Student: One residue stands out at this site: a glutamate in a loop of the target, acidic and flanked by greasy neighbours. The target is a response regulatory domain-containing protein from Salinarimonas, and the sequence may be just one domain of it.
Target sequence: MNTVLLVDADVIVRNQLAEFLRECGLRVVEASSAEEARTFLAEAALGIDVVLVDARLPGTETAFALRGFVASAHPEATVILAGSLDKAVDHAADLCEDGPDMPKPYDPKSVLDRIKRLRAERDRES
The binder is a 63-residue minibinder, and it begins as follows.
Starting design: SSEEEERDREETKKLVVMYLKLVFSGVMTEEEAVAALESRAENNPDKKDVYERAIREFRRFMQ

Predicted complex (target, then binder):
Amino acid sequence: MNTVLLVDADVIVRNQLAEFLRECGLRVVEASSAEEARTFLAEAALGIDVVLVDARLPGTETAFALRGFVASAHPEATVILAGSLDKAVDHAADLCEDGPDMPKPYDPKSVLDRIKRLRAERDRES
Amino acid sequence: SSEEEERDREETKKLVVMYLKLVFSGVMTEEEAVAALESRAENNPDKKDVYERAIREFRRFMQ
Repeated sequence: MNTVLLVDADVIVRNQLAEFLRECGLRVVEASSAEEARTFLAEAALGIDVVLVDARLPGTETAFALRGFVASAHPEATVILAGSLDKAVDHAADLCEDGPDMPKPYDPKSVLDRIKRLRAERDRES
Repeated sequence: SSEEEERDREETKKLVVMYLKLVFSGVMTEEEAVAALESRAENNPDKKDVYERAIREFRRFMQ
């Protein structure tokens, strides 16, 4: 089974990308910080193959530090750093195409547009 | 020491939260989560009390 650890502190981005990846037949574990991601990586039963992480991850441990940890402690997993929302969506689309059920009904732009809309709605409430 | 007890208590809480998230998101069953905690205890006996406490607290939340 292909399992993705999705690391992003923004609940809207993380939820929408996780839903997209799950609809592609991928198993998704969600983490909101590098610290939480480490706890999931330590769980061998999860079988994490890919870590998709926001490069601007806030907190005491950076996405780059997490990448270094994965490279040394979990060399079986591939880390993908996403430098922007557009890149995160593109990477998720690539994982979907390489997943167990290759054809998908979604256009990556529609996922991106939905995330932008939901974030704009959140910002009006602040 | 008091600092060790606080550290152990925090680790127990983090483990319980983690496995609850995994079970409620459908990634693991309750039985798989308990088996994983038992495996941690077996593989790291210095922290056995932490993992056994986590199992008890996890099961209490699942009732």
What meets that glutamate?

Tutor: It is E43 of the target. In the starting model, the binder's Y19 hydrogen-bonds to it and lies against it, R40 forms a salt bridge with it, and M28 touches it too. Nearby, M18 and L22 cover target F40, K21 pairs with target E36, and V27 sits by target R27 and V29. Structures and outcomes alike are computed, not measured: each effect we discuss rests on how a structure prediction model scores the interface. All mutations are in the binder.

Student: Start with V27Q, in the loop after helix 1. Is the variant predicted to hold onto the target as well as before?

Tutor: No, it is predicted to hold on less well, so the starting design remains the baseline. V27 makes a backbone hydrogen bond to target R27 and rests its side chain on R27 and V29. The model finds no reliable placement for Q27. A likely reason is that a polar side chain is a poorer partner for V29 than a nonpolar one.

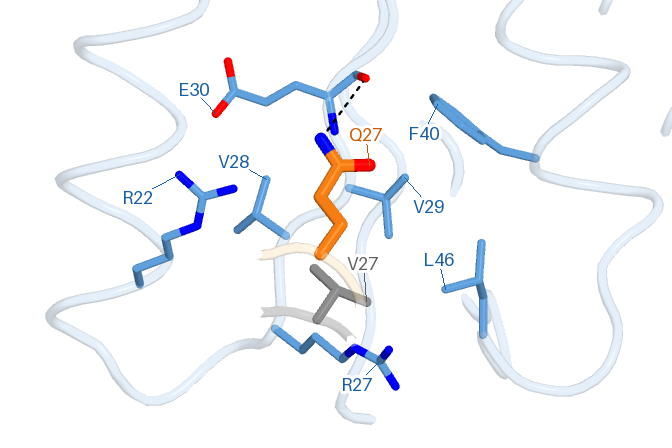
V27Q, with the old side chain in gray, the new one in orange and target residues, including R27 and V29, in blue. These views use one predicted model apiece and draw its polar contacts as dashes; a bond that most other predictions lack is treated as absent in the text.

Student: Next, L22E/R40K, one mutation in helix 1 and one in helix 2. Where is this design predicted to rank against the baseline?

Tutor: Below it, so the baseline is unchanged. L22 covers target F40 and L46, while R40 has its salt bridge to E43. Neither new side chain is placed reliably. Lysine keeps the positive charge, so the likelier problem is a charged glutamate facing F40 and L46, though the pair was not separated.

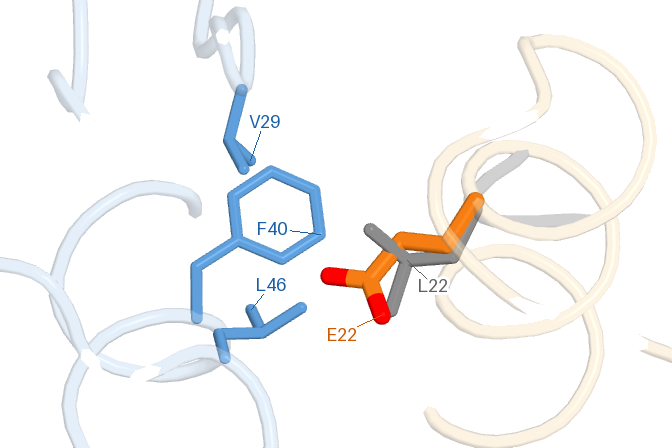
L22E laid onto the earlier design's pose, near target V29, F40 and L46.

Student: What about M28L, in the loop? Is it predicted to improve or worsen binding?

Tutor: Neither; it looks neutral, and the baseline stays. M28 touches target E43 and L46. Leucine is also nonpolar and similar in size, which may be why little changes, but its position is not modelled with confidence.

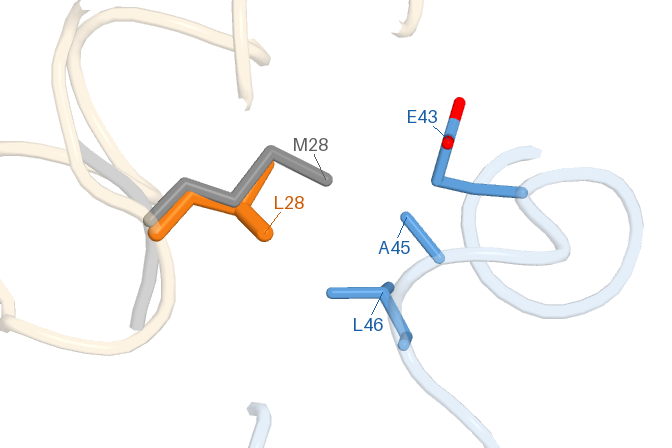
M28L beside target E43, A45 and L46.

Student: Now A54V, in helix 3. Does the model expect it to hold on as well as before?

Tutor: Yes, and even better, so A54V joins the baseline. Neither alanine nor valine has a lasting contact with the target, so the contacts don't explain the predicted gain.

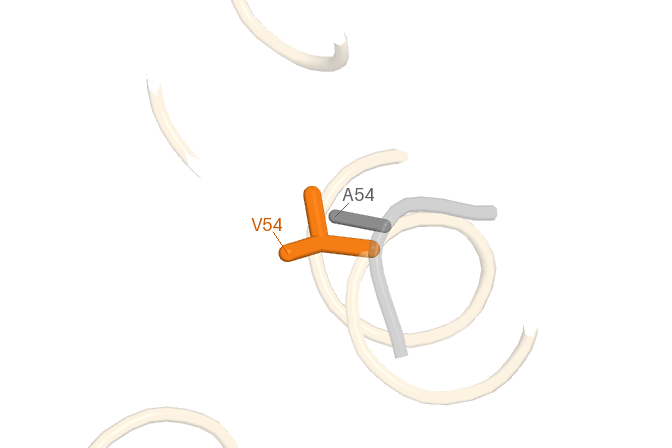
A54V in helix 3, with no target residue close enough to be drawn.

Student: M18H/Y19R changes two neighbours in helix 1. How is it predicted to rank?

Tutor: Far below the baseline, which stays as it is. M18 covers target T39, F40 and E43; Y19 hydrogen-bonds to E43 and lies against it. Neither replacement has a trustworthy position. Arginine could in principle attract E43, so charge alone doesn't account for the drop. Losing methionine's nonpolar surface and tyrosine's ring may, but the two effects can't be divided.

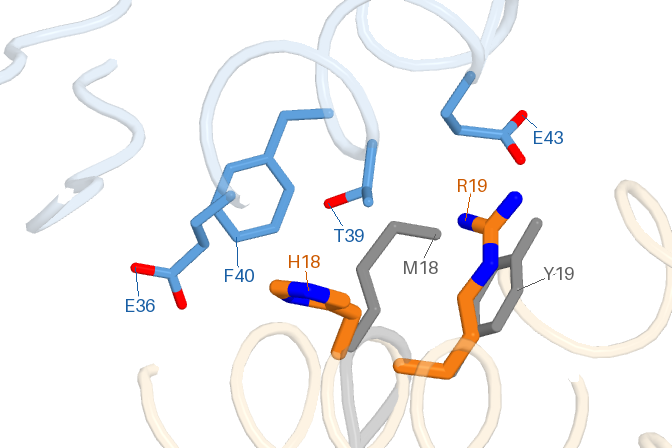
M18H and Y19R laid onto the earlier design's pose, near target E36, T39, F40 and E43.

Student: And L20V, between those contact residues? Better or worse, by prediction?

Tutor: Neither; it is predicted to be neutral, and the baseline is kept. Position 20 has no lasting target contact with either side chain, which fits the small effect.

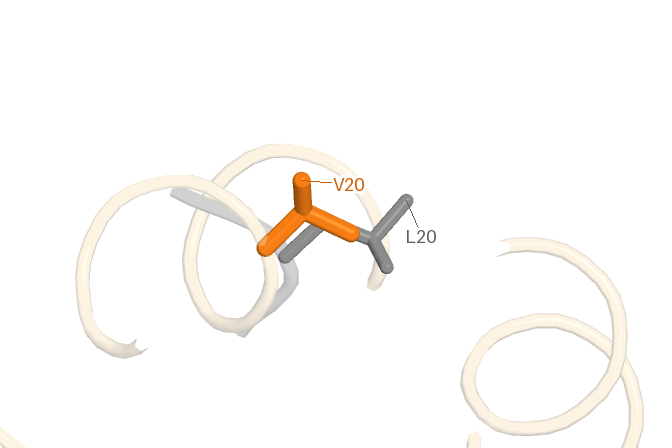
L20V in helix 1, with no target residue close enough to be drawn.

Student: F24R/S25T sits at the end of helix 1. Is its predicted hold as good as before?

Tutor: It is better, and both mutations enter the baseline. Neither position touches the target steadily, before or after. The visible change is nearby, where K21 now also lies against target F40. That may contribute, but nothing shows which mutation matters.

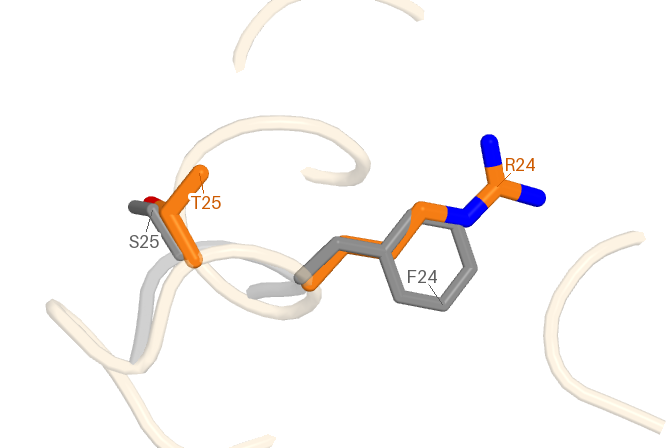
F24R and S25T, with no target residue close enough to be drawn.

Student: Back to the loop with V27I. Where does it rank in the predictions?

Tutor: Below the baseline, so V27 stays for now. In the current model V27 touches only target V29. I27 touches R27 as well and makes a backbone hydrogen bond to it. More contacts, yet a worse prediction: the contacts don't explain this one.

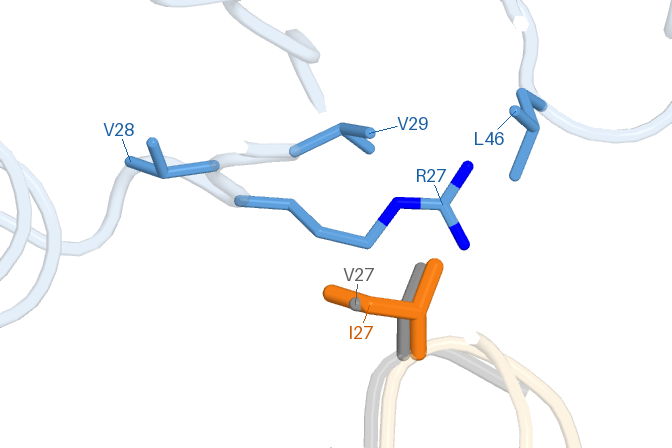
V27I beside target R27, V28, V29 and L46.

Student: R7E/S39K swaps a positive charge for a negative one in helix 1 and adds a positive one in helix 2. Predicted improvement or not?

Tutor: An improvement, and both mutations are carried forward. Neither position has a lasting contact with the target in either version, so the cause isn't visible at the interface, and the credit can't be assigned to one of them.

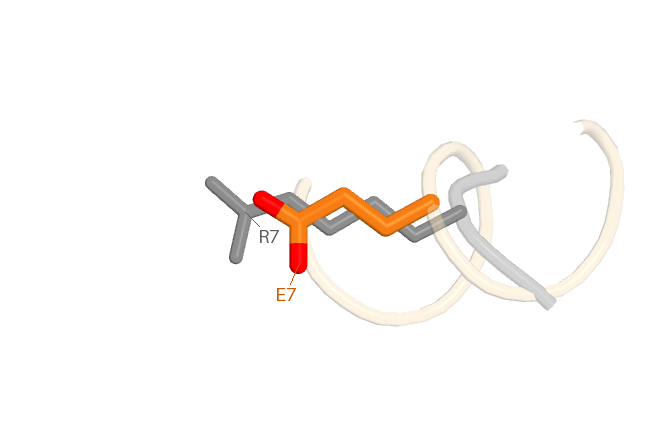
R7E, with no target residue close enough to be drawn.

Student: K13A/K14P falls in the first half of helix 1. Is the design expected to hold on as well?

Tutor: No, less well, and the baseline stands. K13 has no steady target contact, and K14 only grazes target T39, a touch that P14 loses. Since proline fits poorly inside a helix, it may disturb the helix that carries much of the interface. The alanine can't be ruled out as a contributor.

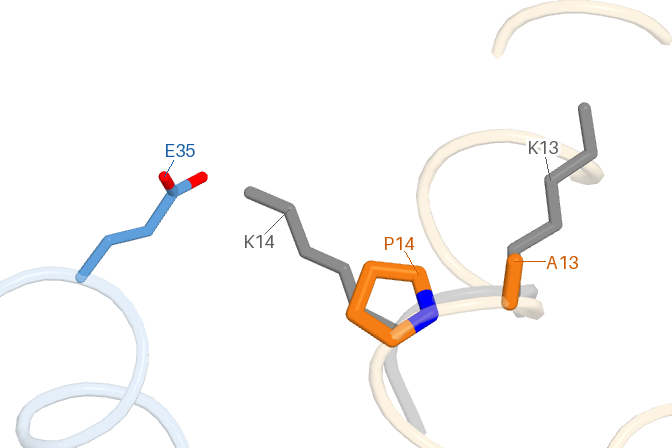
K13A and K14P, with target E35 drawn.

Student: Y19F/L22P returns to the heart of helix 1. How does it rank?

Tutor: Far below the baseline in the predictions, so it is dropped. F19 still lies against target E43 but loses tyrosine's hydrogen bond. P22 keeps L46 and gives up V29 and F40. Elsewhere, K21 loses its hydrogen bond to the backbone of target E30 and M28 loses E43, while T25 gains a contact with target R22. Proline's poor fit in a helix could explain the spread of losses, but the missing hydroxyl may count too.

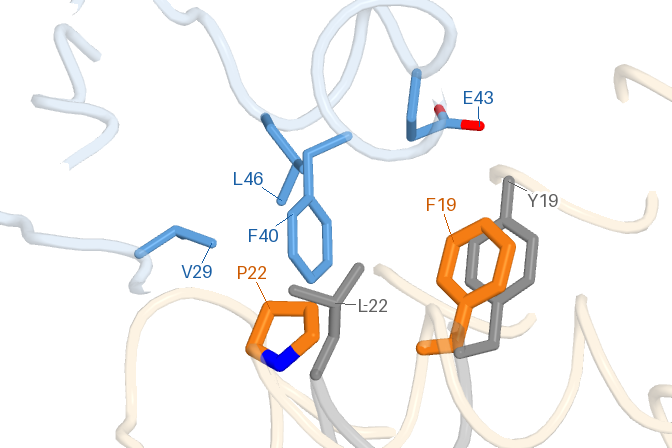
Y19F and L22P near target V29, F40, E43 and L46.

Student: A36E/R40A puts two mutations in helix 2. Does the model see binding improve or worsen?

Tutor: It worsens greatly, and the baseline is untouched. A36 lightly brushes target E43 and A45, and R40 forms the salt bridge with E43. The new side chains have no dependable placement. The pair removes a positive charge and adds a negative one near an acidic residue, so repulsion is a plausible cause, without saying which mutation costs more.

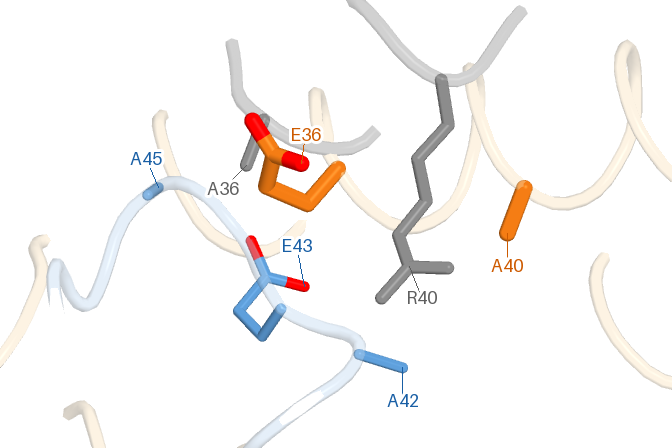
A36E and R40A near target A42, E43 and A45.

Student: V17G/V27I/L37A brings isoleucine back with two companions, one in helix 1 and one in helix 2. Is the predicted hold as good?

Tutor: Better, and all three are carried forward. Positions 17 and 37 have no lasting target contact. I27 keeps what V27 has in this baseline: the backbone hydrogen bond to target R27 and packing against V29. V27I alone was predicted to be worse on an earlier baseline, so the setting seems to matter, and the contacts don't show why.

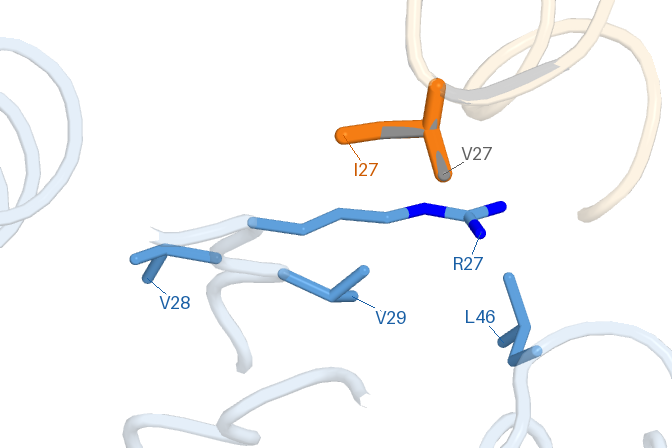
V27I, from the triple mutation, beside target R27, V28, V29 and L46.

Student: A36F places a large aromatic ring in helix 2. Where does it rank?

Tutor: Far below the baseline, by prediction, so A36 stays. Alanine only skims target E43 and A45, and the model can't place F36 reliably. With a single mutation, the blame is clear: this spot probably has too little room for the ring.

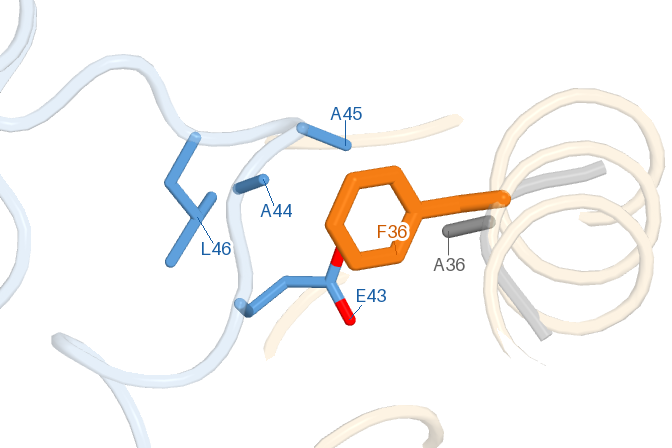
A36F laid onto the earlier design's pose, near target E43, A44, A45 and L46.

Student: Y19E/K21E/A36M spans helices 1 and 2. Predicted to help or hurt?

Tutor: To hurt, badly, and the baseline is kept. Y19 bonds to and lies against target E43, K21 pairs with E36 and covers F40, and A36 grazes E43 and A45. None of the three replacements is confidently placed. Two new glutamates facing acidic residues probably repel them, though A36M may add to the damage.

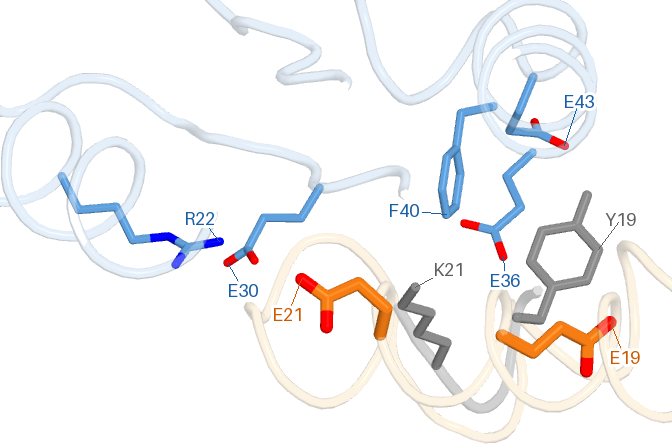
Y19E and K21E near target R22, E30, E36, F40 and E43.

Student: Y51F removes a hydroxyl in helix 3. Does the design still hold on, by prediction?

Tutor: Yes, and more strongly, so F51 joins the baseline. Position 51 itself has no steady contact with the target. Elsewhere, I27 now touches target R27 and R40 touches A42. Those gains go with the better prediction, but how a distant hydroxyl affects them isn't shown.

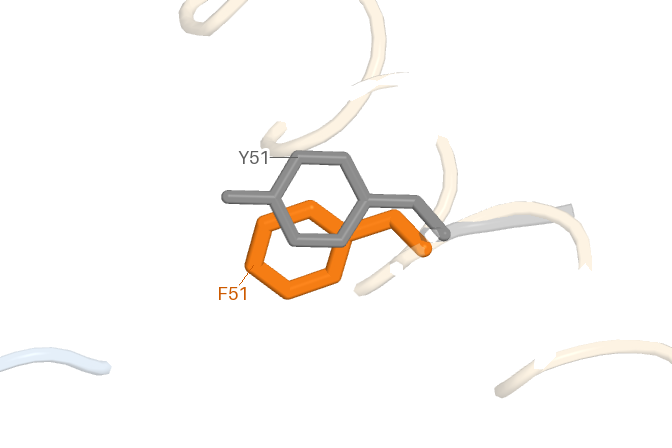
Y51F in helix 3, with no target residue close enough to be drawn.

Student: L22M/A36E pairs a modest swap in helix 1 with a charged one in helix 2. Its predicted rank?

Tutor: Far below the baseline, which doesn't change. L22 covers target F40 and L46, and A36 brushes E43 and A45; neither new side chain is placed reliably. Glutamate near E43 is the more suspect, since methionine remains nonpolar, but L22M was never tested alone.

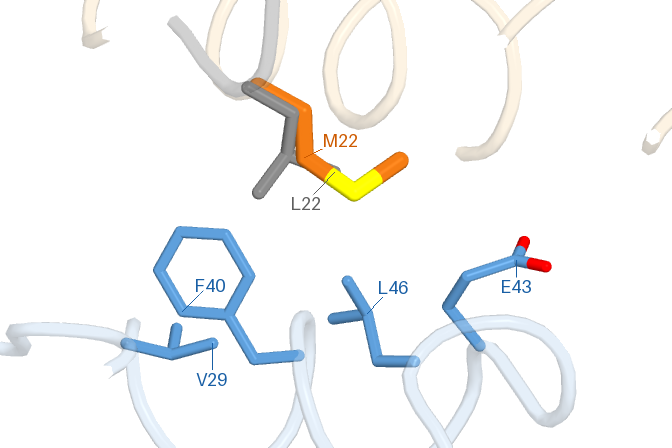
L22M near target V29, F40, E43 and L46.

Student: And A36Q, which is polar but uncharged? Improvement or not?

Tutor: It is predicted to worsen binding, so A36 stays. Q36 does gain a hydrogen bond to target E43 and contacts with E43 and A45. But M28 loses L46 and R40 loses A42. The larger side chain may be disturbing its neighbours, so a new bond is no guarantee of a better interface.

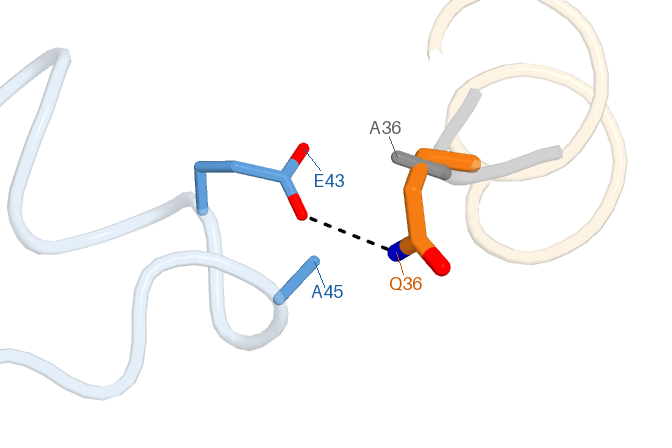
A36Q near target E43 and A45.

Student: So which design is the overall best?

Tutor: The one carrying A54V, F24R/S25T, R7E/S39K, V17G/V27I/L37A and Y51F, predicted to be far better than the start.
Best design: SSEEEEEDREETKKLVGMYLKLVRTGIMTEEEAVAAAEKRAENNPDKKDVFERVIREFRRFMQ

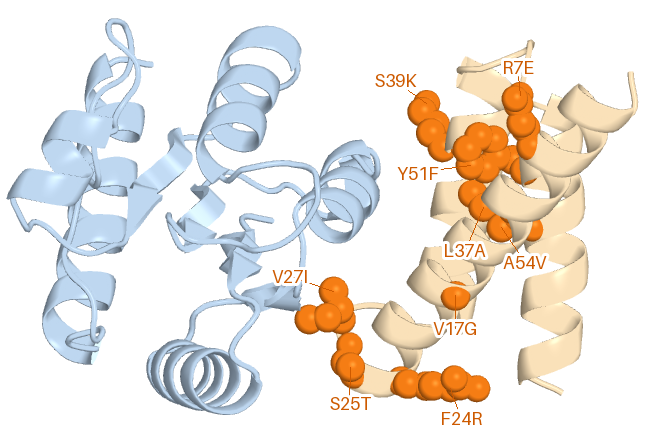
The whole complex, target pale blue and binder pale orange, with side chains that differ from the start as orange spheres.

Student: What does this target want from a binder, then?

Tutor: The predictions favor a nonpolar patch framed by charge. Keep M18 and L22 nonpolar over target F40, with L22 also reaching L46. M28 serves near L46 too, and leucine there looks equivalent. At 27, favor a nonpolar side chain by V29; glutamine is disfavored, and isoleucine's value depends on its setting.

Around E43, the predictions favor Y19, with its ring and hydrogen bond, and a positive R40. K21 suits acidic E36. Avoid adding negative charge here. Most replacements at 18, 19, 21, 22 and 40 were tried in combination, so their separate costs are uncertain.

Position 36 is clearer: keep it small. Phenylalanine and glutamine are each predicted to hurt alone, and every design with glutamate or methionine there does poorly as well. Finally, leave helix 1 free of proline, and don't ignore positions away from the target: several predicted gains came from there, for reasons the contacts don't reveal.